User: The target is the bacterial molybdopterin synthase sulfur carrier subunit, and the binder is an antibody Fv.

Target sequence: MKILYFAWLRSKIGVPTETVDLPAEVATVGDLVEWLKTRSPRHAEALANSKVVKVAVNQEHVPYDHPIAATDEVALFPPVTGG

Starting design: VH: EVQLVESGGGLVQPGGSLRLSCAASGFTFSDYYMNWVRQAPGKGLEWVGEILKPSNDDTTHYAESVKGRFTISRDDSKNSLYLQMNSLKTEDTAVYYCARENDYDDDDDDYEYGLDPWGQGTTVTVSS VL: DIVMTQTPLSLSVTPGQPASISCKSSQSFLLKIMLMYFNWVLQKPGQSPQRLIYEVSNRASGVPDRFSGSGSGTDFTLKISRVEAEDVGVYYCMQSISYPTFGQGTKLEIK

Where do they meet?

Expert: The modelled site spans a hydrophobic strand surface around Phe6 and Phe77, a helix bearing Trp8, Arg10 and Ser11, the Gln59 loop and the C-terminal tail. Binder residues carry H: or L: for the heavy or light chain, target residues have no prefix, and numbering is sequential along each chain. All structures and binding effects here, however believable, are computed rather than measured.

User: What does the first step, H:D105Y with L:M34W, do?

Expert: Predicted affinity falls sharply from the start. L:Met34 rests against Phe6 and Gln59, while H:Asp105 only grazes Trp8. With both enlarged, the binder cannot be placed reliably. Crowding is possible, but neither mutation can be singled out.

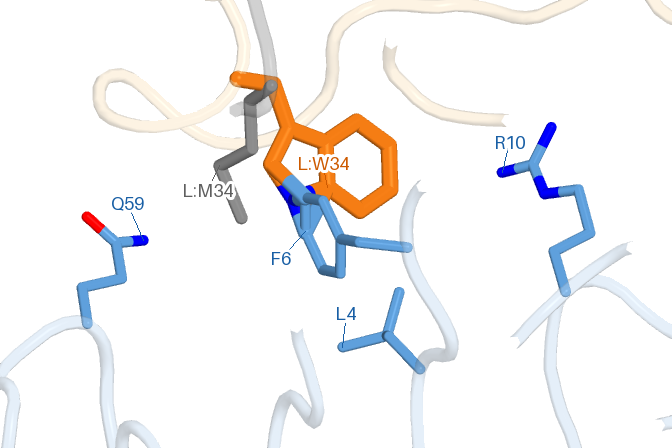
L:M34W is shown with the old side chain gray, the new one orange, and target Leu4, Phe6, Arg10 and Gln59 blue. Dashes in these pictures mark polar contacts in a single prediction; some don't hold up in repeat predictions, and the text doesn't count them.

User: How about L:I33L with L:Y99F?

Expert: The pair is strongly disfavored by the calculation. L:Ile33 lies against Phe6, Phe77 and Val80, and L:Tyr99 against Pro16. The mutations merely move a branch and remove a hydroxyl, yet no dependable complex emerges, suggesting that fine detail matters at one or both positions.

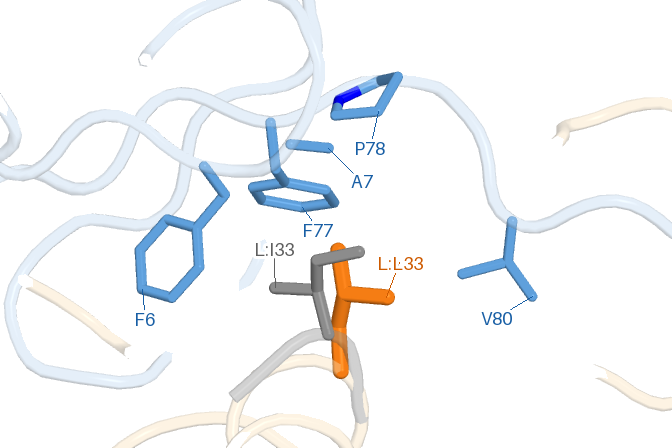
L:I33L is shown beside target Phe6, Phe77 and Val80.

User: And H:D103L with L:S96D?

Expert: Predicted affinity is much lower. Leucine cannot make H:Asp103's side-chain hydrogen bond to Ser11, and the binder shifts. L:Asp96 retains the serine's backbone hydrogen bond to Arg10. The lost polar contact may contribute, though the new charge could also matter.

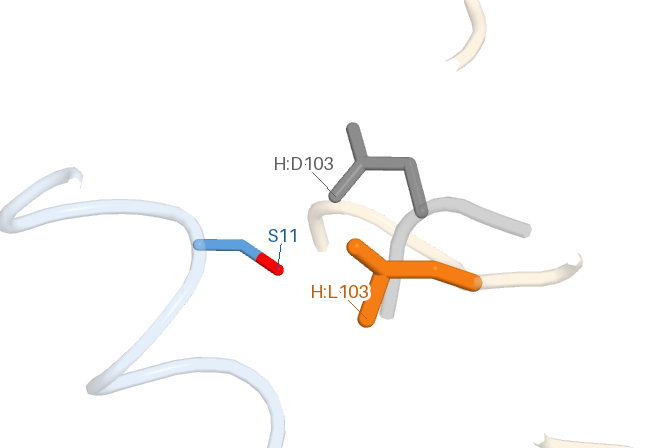
H:D103L is shown with target Ser11.

User: What happens with L:L31N and L:I97Y?

Expert: This step is computed to be very unfavorable. L:Leu31 touches Ala56 and Gln59, while L:Ile97 meets Phe6 and hydrogen-bonds to Arg10 through its backbone. The mutant's placement is too uncertain to read, but a polar amide or a bulky ring could disturb that packing.

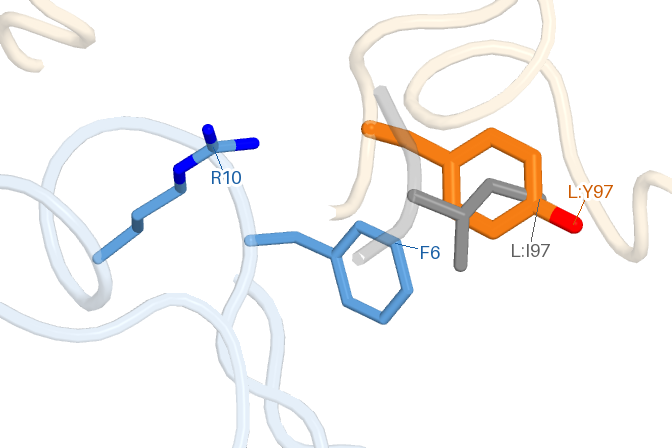
L:I97Y is shown near target Phe6 and Arg10.

User: What about combining H:D103H, H:Y104D, L:Y37A and L:Y99L?

Expert: Predicted affinity falls. H:Tyr104 contacts Ala7, Trp8 and Ser11, while L:Tyr37 lies against Phe6 and Arg10 and hydrogen-bonds to Ala7's backbone. Their smaller replacements make no lasting contact. H:His103 only brushes Ser11, and L:Leu99 skims Arg10 and Pro16. The binder moves, gaining a Val80 contact but losing hydrogen bonds to Arg10 and Arg42, so the cost may be shared.

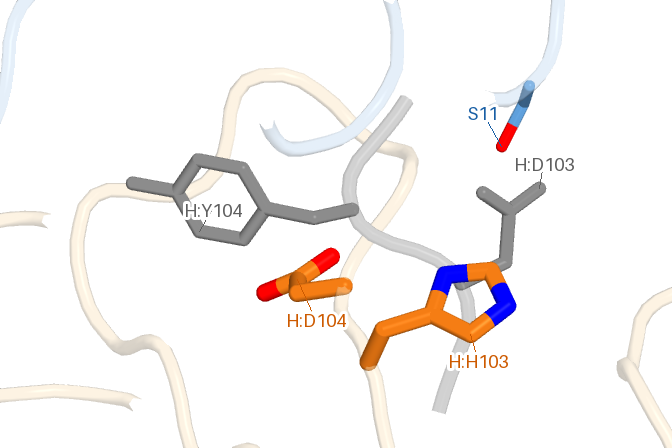
H:Y104D and H:D103H are shown near target Ser11, with the old binder laid onto the new pose.

User: And L:Y37W alone?

Expert: The calculation disfavors it heavily. Tyrosine engages Phe6, Ala7 and Arg10, whereas tryptophan yields no trustworthy arrangement. Its broader, rigid ring may not fit there.

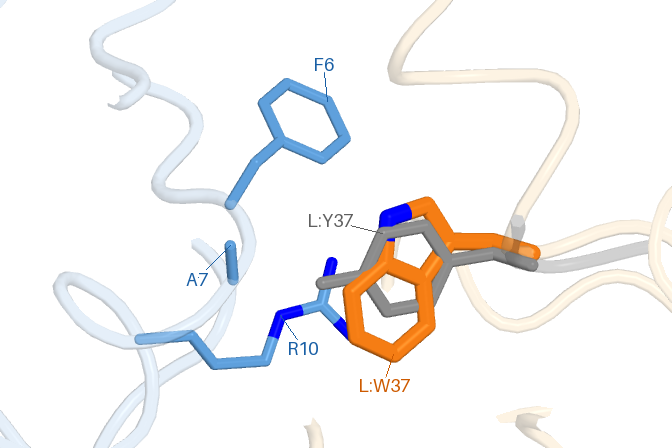
L:Y37W is shown among target Phe6, Ala7 and Arg10.

User: What does L:L30G do?

Expert: Predicted affinity rises, and this design replaces the start as the running best. Glycine gives up the leucine's packing against Gln59 but keeps the backbone hydrogen bond, and the backbone of L:Ser28 now bonds to Gln59 too. Glycine's flexibility plausibly lets this loop, CDR-L1, settle around the glutamine's amide.

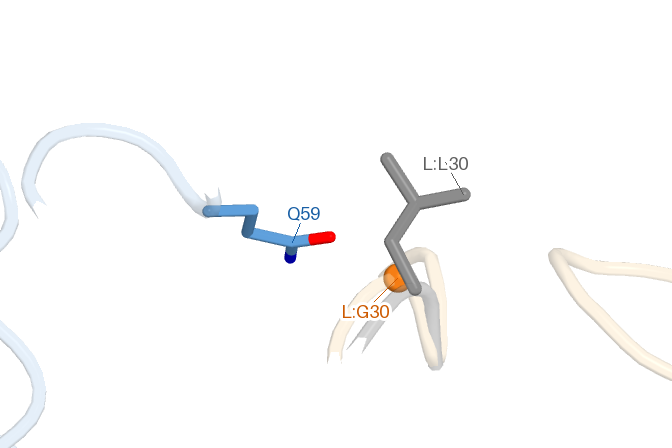
L:L30G is shown beside target Gln59.

User: From there, what about L:G30F with L:Y37L?

Expert: They are computed to be unfavorable, so L:Gly30 stays. L:Phe30 leans on Gln59, but the backbone hydrogen bonds from this position and L:Ser28 disappear. L:Leu37 keeps none of the tyrosine's contacts. The binder repositions, and a new salt bridge between H:Glu50 and Arg10 apparently does not compensate.

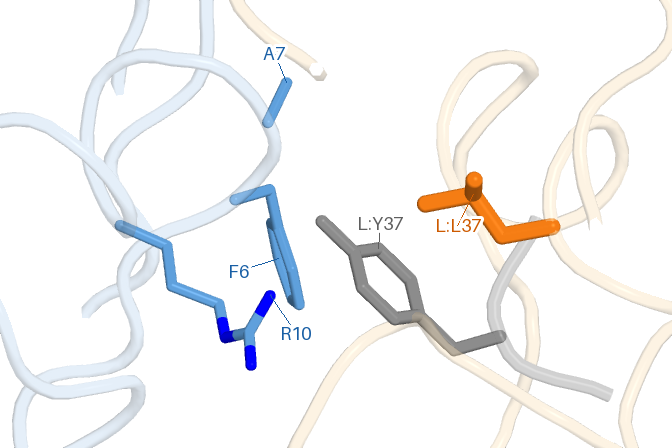
L:Y37L is shown with target Phe6, Ala7 and Arg10.

User: How do H:D106M, L:S28Y, L:F29S and L:M36F fare?

Expert: Predicted affinity is far lower than for the running best. L:Tyr28 adds contacts with Phe6, Ala75 and Glu73, H:Met106 settles against Trp8, L:Phe36 touches Val80 where methionine touches Ala7, and L:Ser29 loses a faint Gln59 contact. Meanwhile the binder shifts, parting H:Leu52 from Gly14 and breaking H:Asn56's hydrogen bonds to Ser11 and Arg42. Local gains seem to come at the heavy chain's expense.

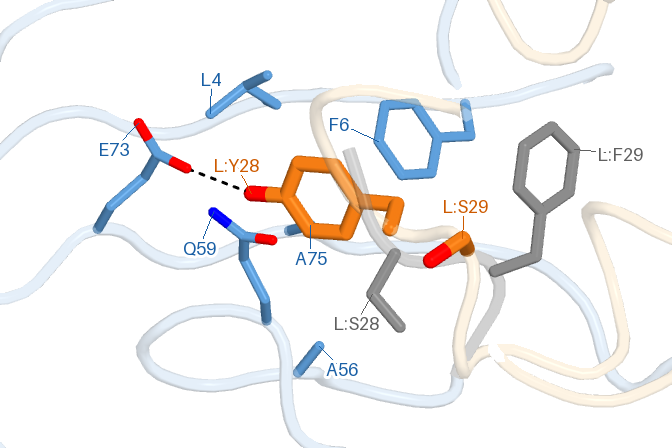
L:S28Y and L:F29S are shown near target Phe6, Gln59, Glu73 and Ala75, with the old binder laid onto the new pose.

User: And H:Y104K by itself?

Expert: Predicted affinity is about unchanged, and the mutation is not kept. The tyrosine's Ala7 packing and backbone hydrogen bond to Ser11 give way to a glancing touch on Trp8. The ring therefore seems dispensable.

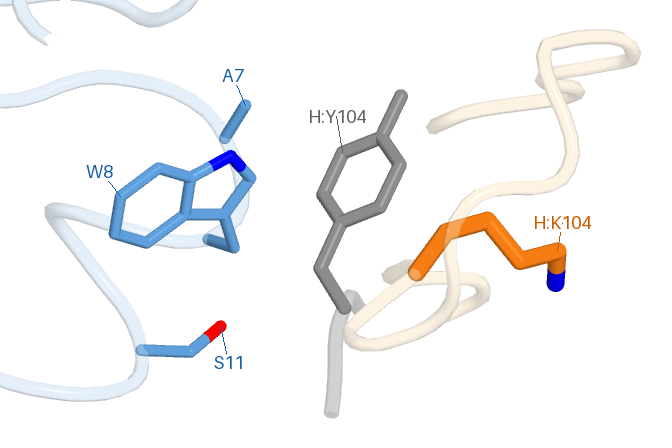
H:Y104K is shown near target Ala7, Trp8 and Ser11.

User: What about L:I97M?

Expert: It is disfavored by the calculation. The backbone hydrogen bond to Arg10 survives, but the Phe6 contact does not. Compact, branched isoleucine probably meets that ring better than flexible methionine does.

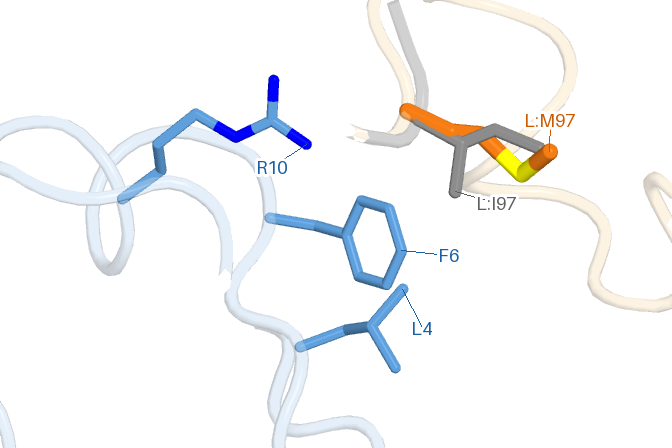
L:I97M is shown with target Leu4, Phe6 and Arg10.

User: What comes of H:D108Y, L:F29Q, L:G30S and L:I33L?

Expert: Predicted affinity falls steeply. H:Tyr108 newly reaches Pro78 and Pro79, L:Gln29 hydrogen-bonds to Glu73, and L:Leu33 adds Pro78 to its Phe6 and Phe77 contacts. However, L:Ser30 trades the backbone bond to Gln59 for contact with Phe6, and the displaced binder again loses H:Asn56's hydrogen bonds. Preserving the overall placement may matter more than adding contacts.

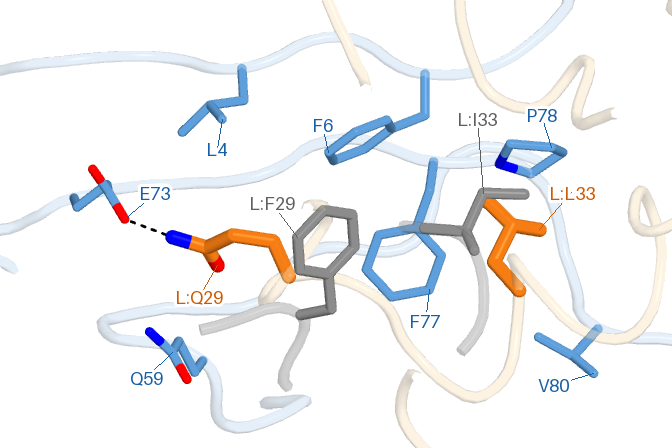
L:I33L and L:F29Q are shown with target Phe6, Gln59, Glu73, Phe77 and Pro78.

User: How about H:S30T with L:M34Y?

Expert: The pair is favored by the calculation and joins L:L30G in the running best. L:Tyr34 keeps methionine's contacts with Phe6 and Gln59, extends to Leu4 and Ala75, and hydrogen-bonds to Glu73. A hydroxyl-tipped ring suits a hydrophobic patch with an acidic edge. Elsewhere, H:Tyr33 gains a hydrogen bond to Ser11 and L:Ser28 another to Gln59, while L:Leu31 leaves Ala56. Neither H:Ser30 nor H:Thr30 stays in touch with the target, so L:M34Y is the likelier cause, though no step isolates it.

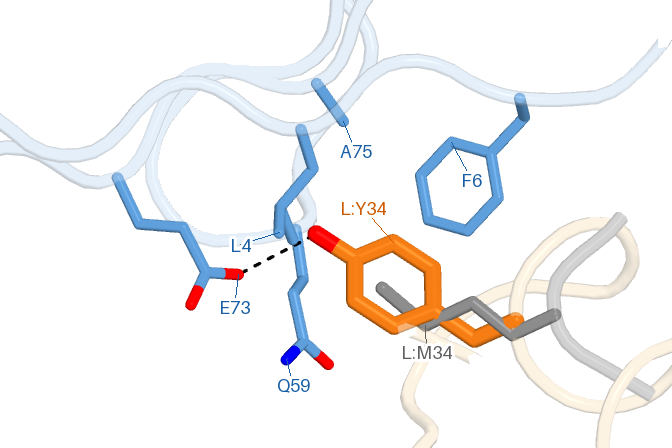
L:M34Y is shown among target Leu4, Phe6, Gln59, Glu73 and Ala75.

User: And H:Y33D, H:Y104T, H:D109G and L:Y37R?

Expert: Predicted affinity is higher, and all four carry forward. H:Gly109 hydrogen-bonds to Thr81 through its backbone, replacing the aspartate's bond. H:Asp33 loses the Ser11 hydrogen bond, and H:Thr104 lets go of Ala7 and Trp8, which H:Asp105 now covers. L:Arg37 still lies against Phe6 and Arg10, but lacks the Ala7 hydrogen bond and brings its positive charge close to Arg10's. Light-chain contacts with Leu4 also vanish. These mixed changes do not clearly explain the gain, and no single mutation can take credit.

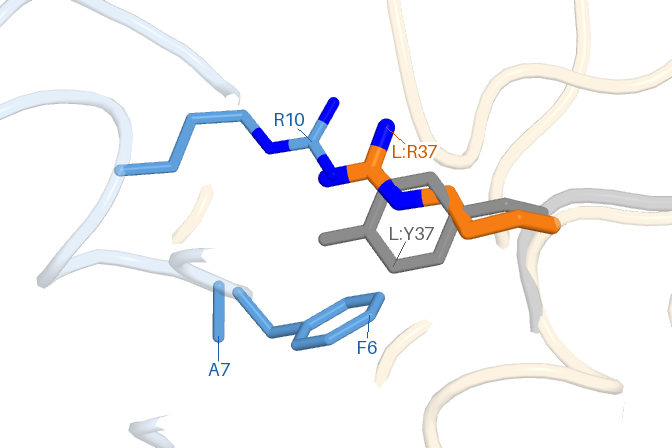
L:Y37R is shown beside target Phe6, Ala7 and Arg10.

User: What does H:G109L do?

Expert: The calculation finds it roughly neutral, so glycine stays. Leucine keeps a backbone hydrogen bond to Thr81, although the bond between the two backbones disappears, as does H:Asp107's bond to Trp8. Glycine does not appear essential here.

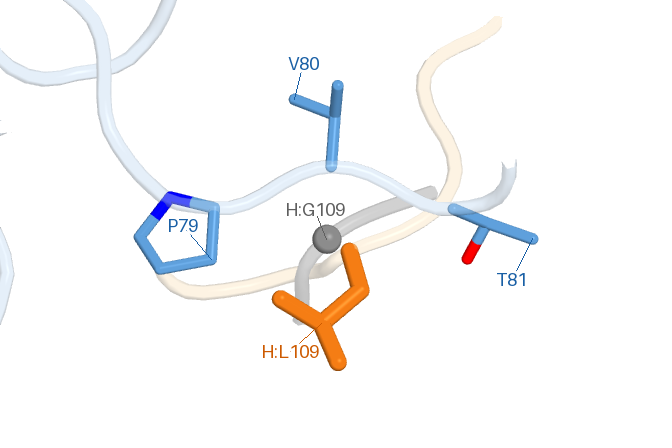
H:G109L is shown near target Pro79, Val80 and Thr81.

User: Which design is best overall?

Expert: It carries H:S30T, H:Y33D, H:Y104T, H:D109G, L:L30G, L:M34Y and L:Y37R. Its predicted affinity is much higher than the start's, and its interface is modelled with confidence.

Final design: VH: EVQLVESGGGLVQPGGSLRLSCAASGFTFTDYDMNWVRQAPGKGLEWVGEILKPSNDDTTHYAESVKGRFTISRDDSKNSLYLQMNSLKTEDTAVYYCARENDTDDDDGDYEYGLDPWGQGTTVTVSS VL: DIVMTQTPLSLSVTPGQPASISCKSSQSFGLKIYLMRFNWVLQKPGQSPQRLIYEVSNRASGVPDRFSGSGSGTDFTLKISRVEAEDVGVYYCMQSISYPTFGQGTKLEIK

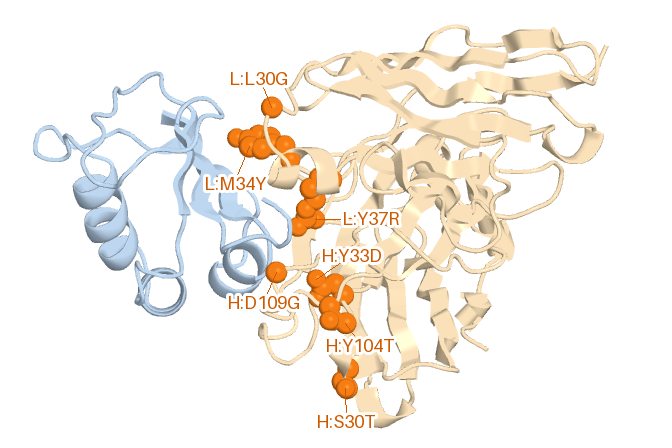
The whole final complex is shown with the target pale blue, the binder pale orange, and side chains that differ from the start as orange spheres.

User: What does this target want from a binder?

Expert: The predictions favor a close hydrophobic fit around Phe6, supplied by L:Ile33, L:Ile97 and L:Tyr34, whose hydroxyl also reaches Glu73. Alongside them, L:Tyr37 or L:Arg37 spans Phe6 and Arg10, while alanine and leucine lose that contact. At Gln59, they favor backbone hydrogen bonds from L:Ser28 and a small, flexible L:Gly30, the only gain traced to a single mutation.

Around the helix, the favored models keep backbone bonds from L:Ser96 and L:Ile97 to Arg10, and the polar H:Asn56 against Ser11 and Arg42. In the final model, H:Asp57 forms a salt bridge with Arg42, H:Asp105 and H:Asp107 meet Trp8, and H:Gly109 and L:Lys32 hold the tail. Heavy-chain positions 104 and 109 appear more tolerant of change.

The predictions argue against tryptophan at light-chain position 37 and methionine at 97. L:M34W and L:I33L are suspect too, though they appear only in combinations. Added contacts are consistently disfavored when they come with a shift in the binder that breaks its existing hydrogen bonds.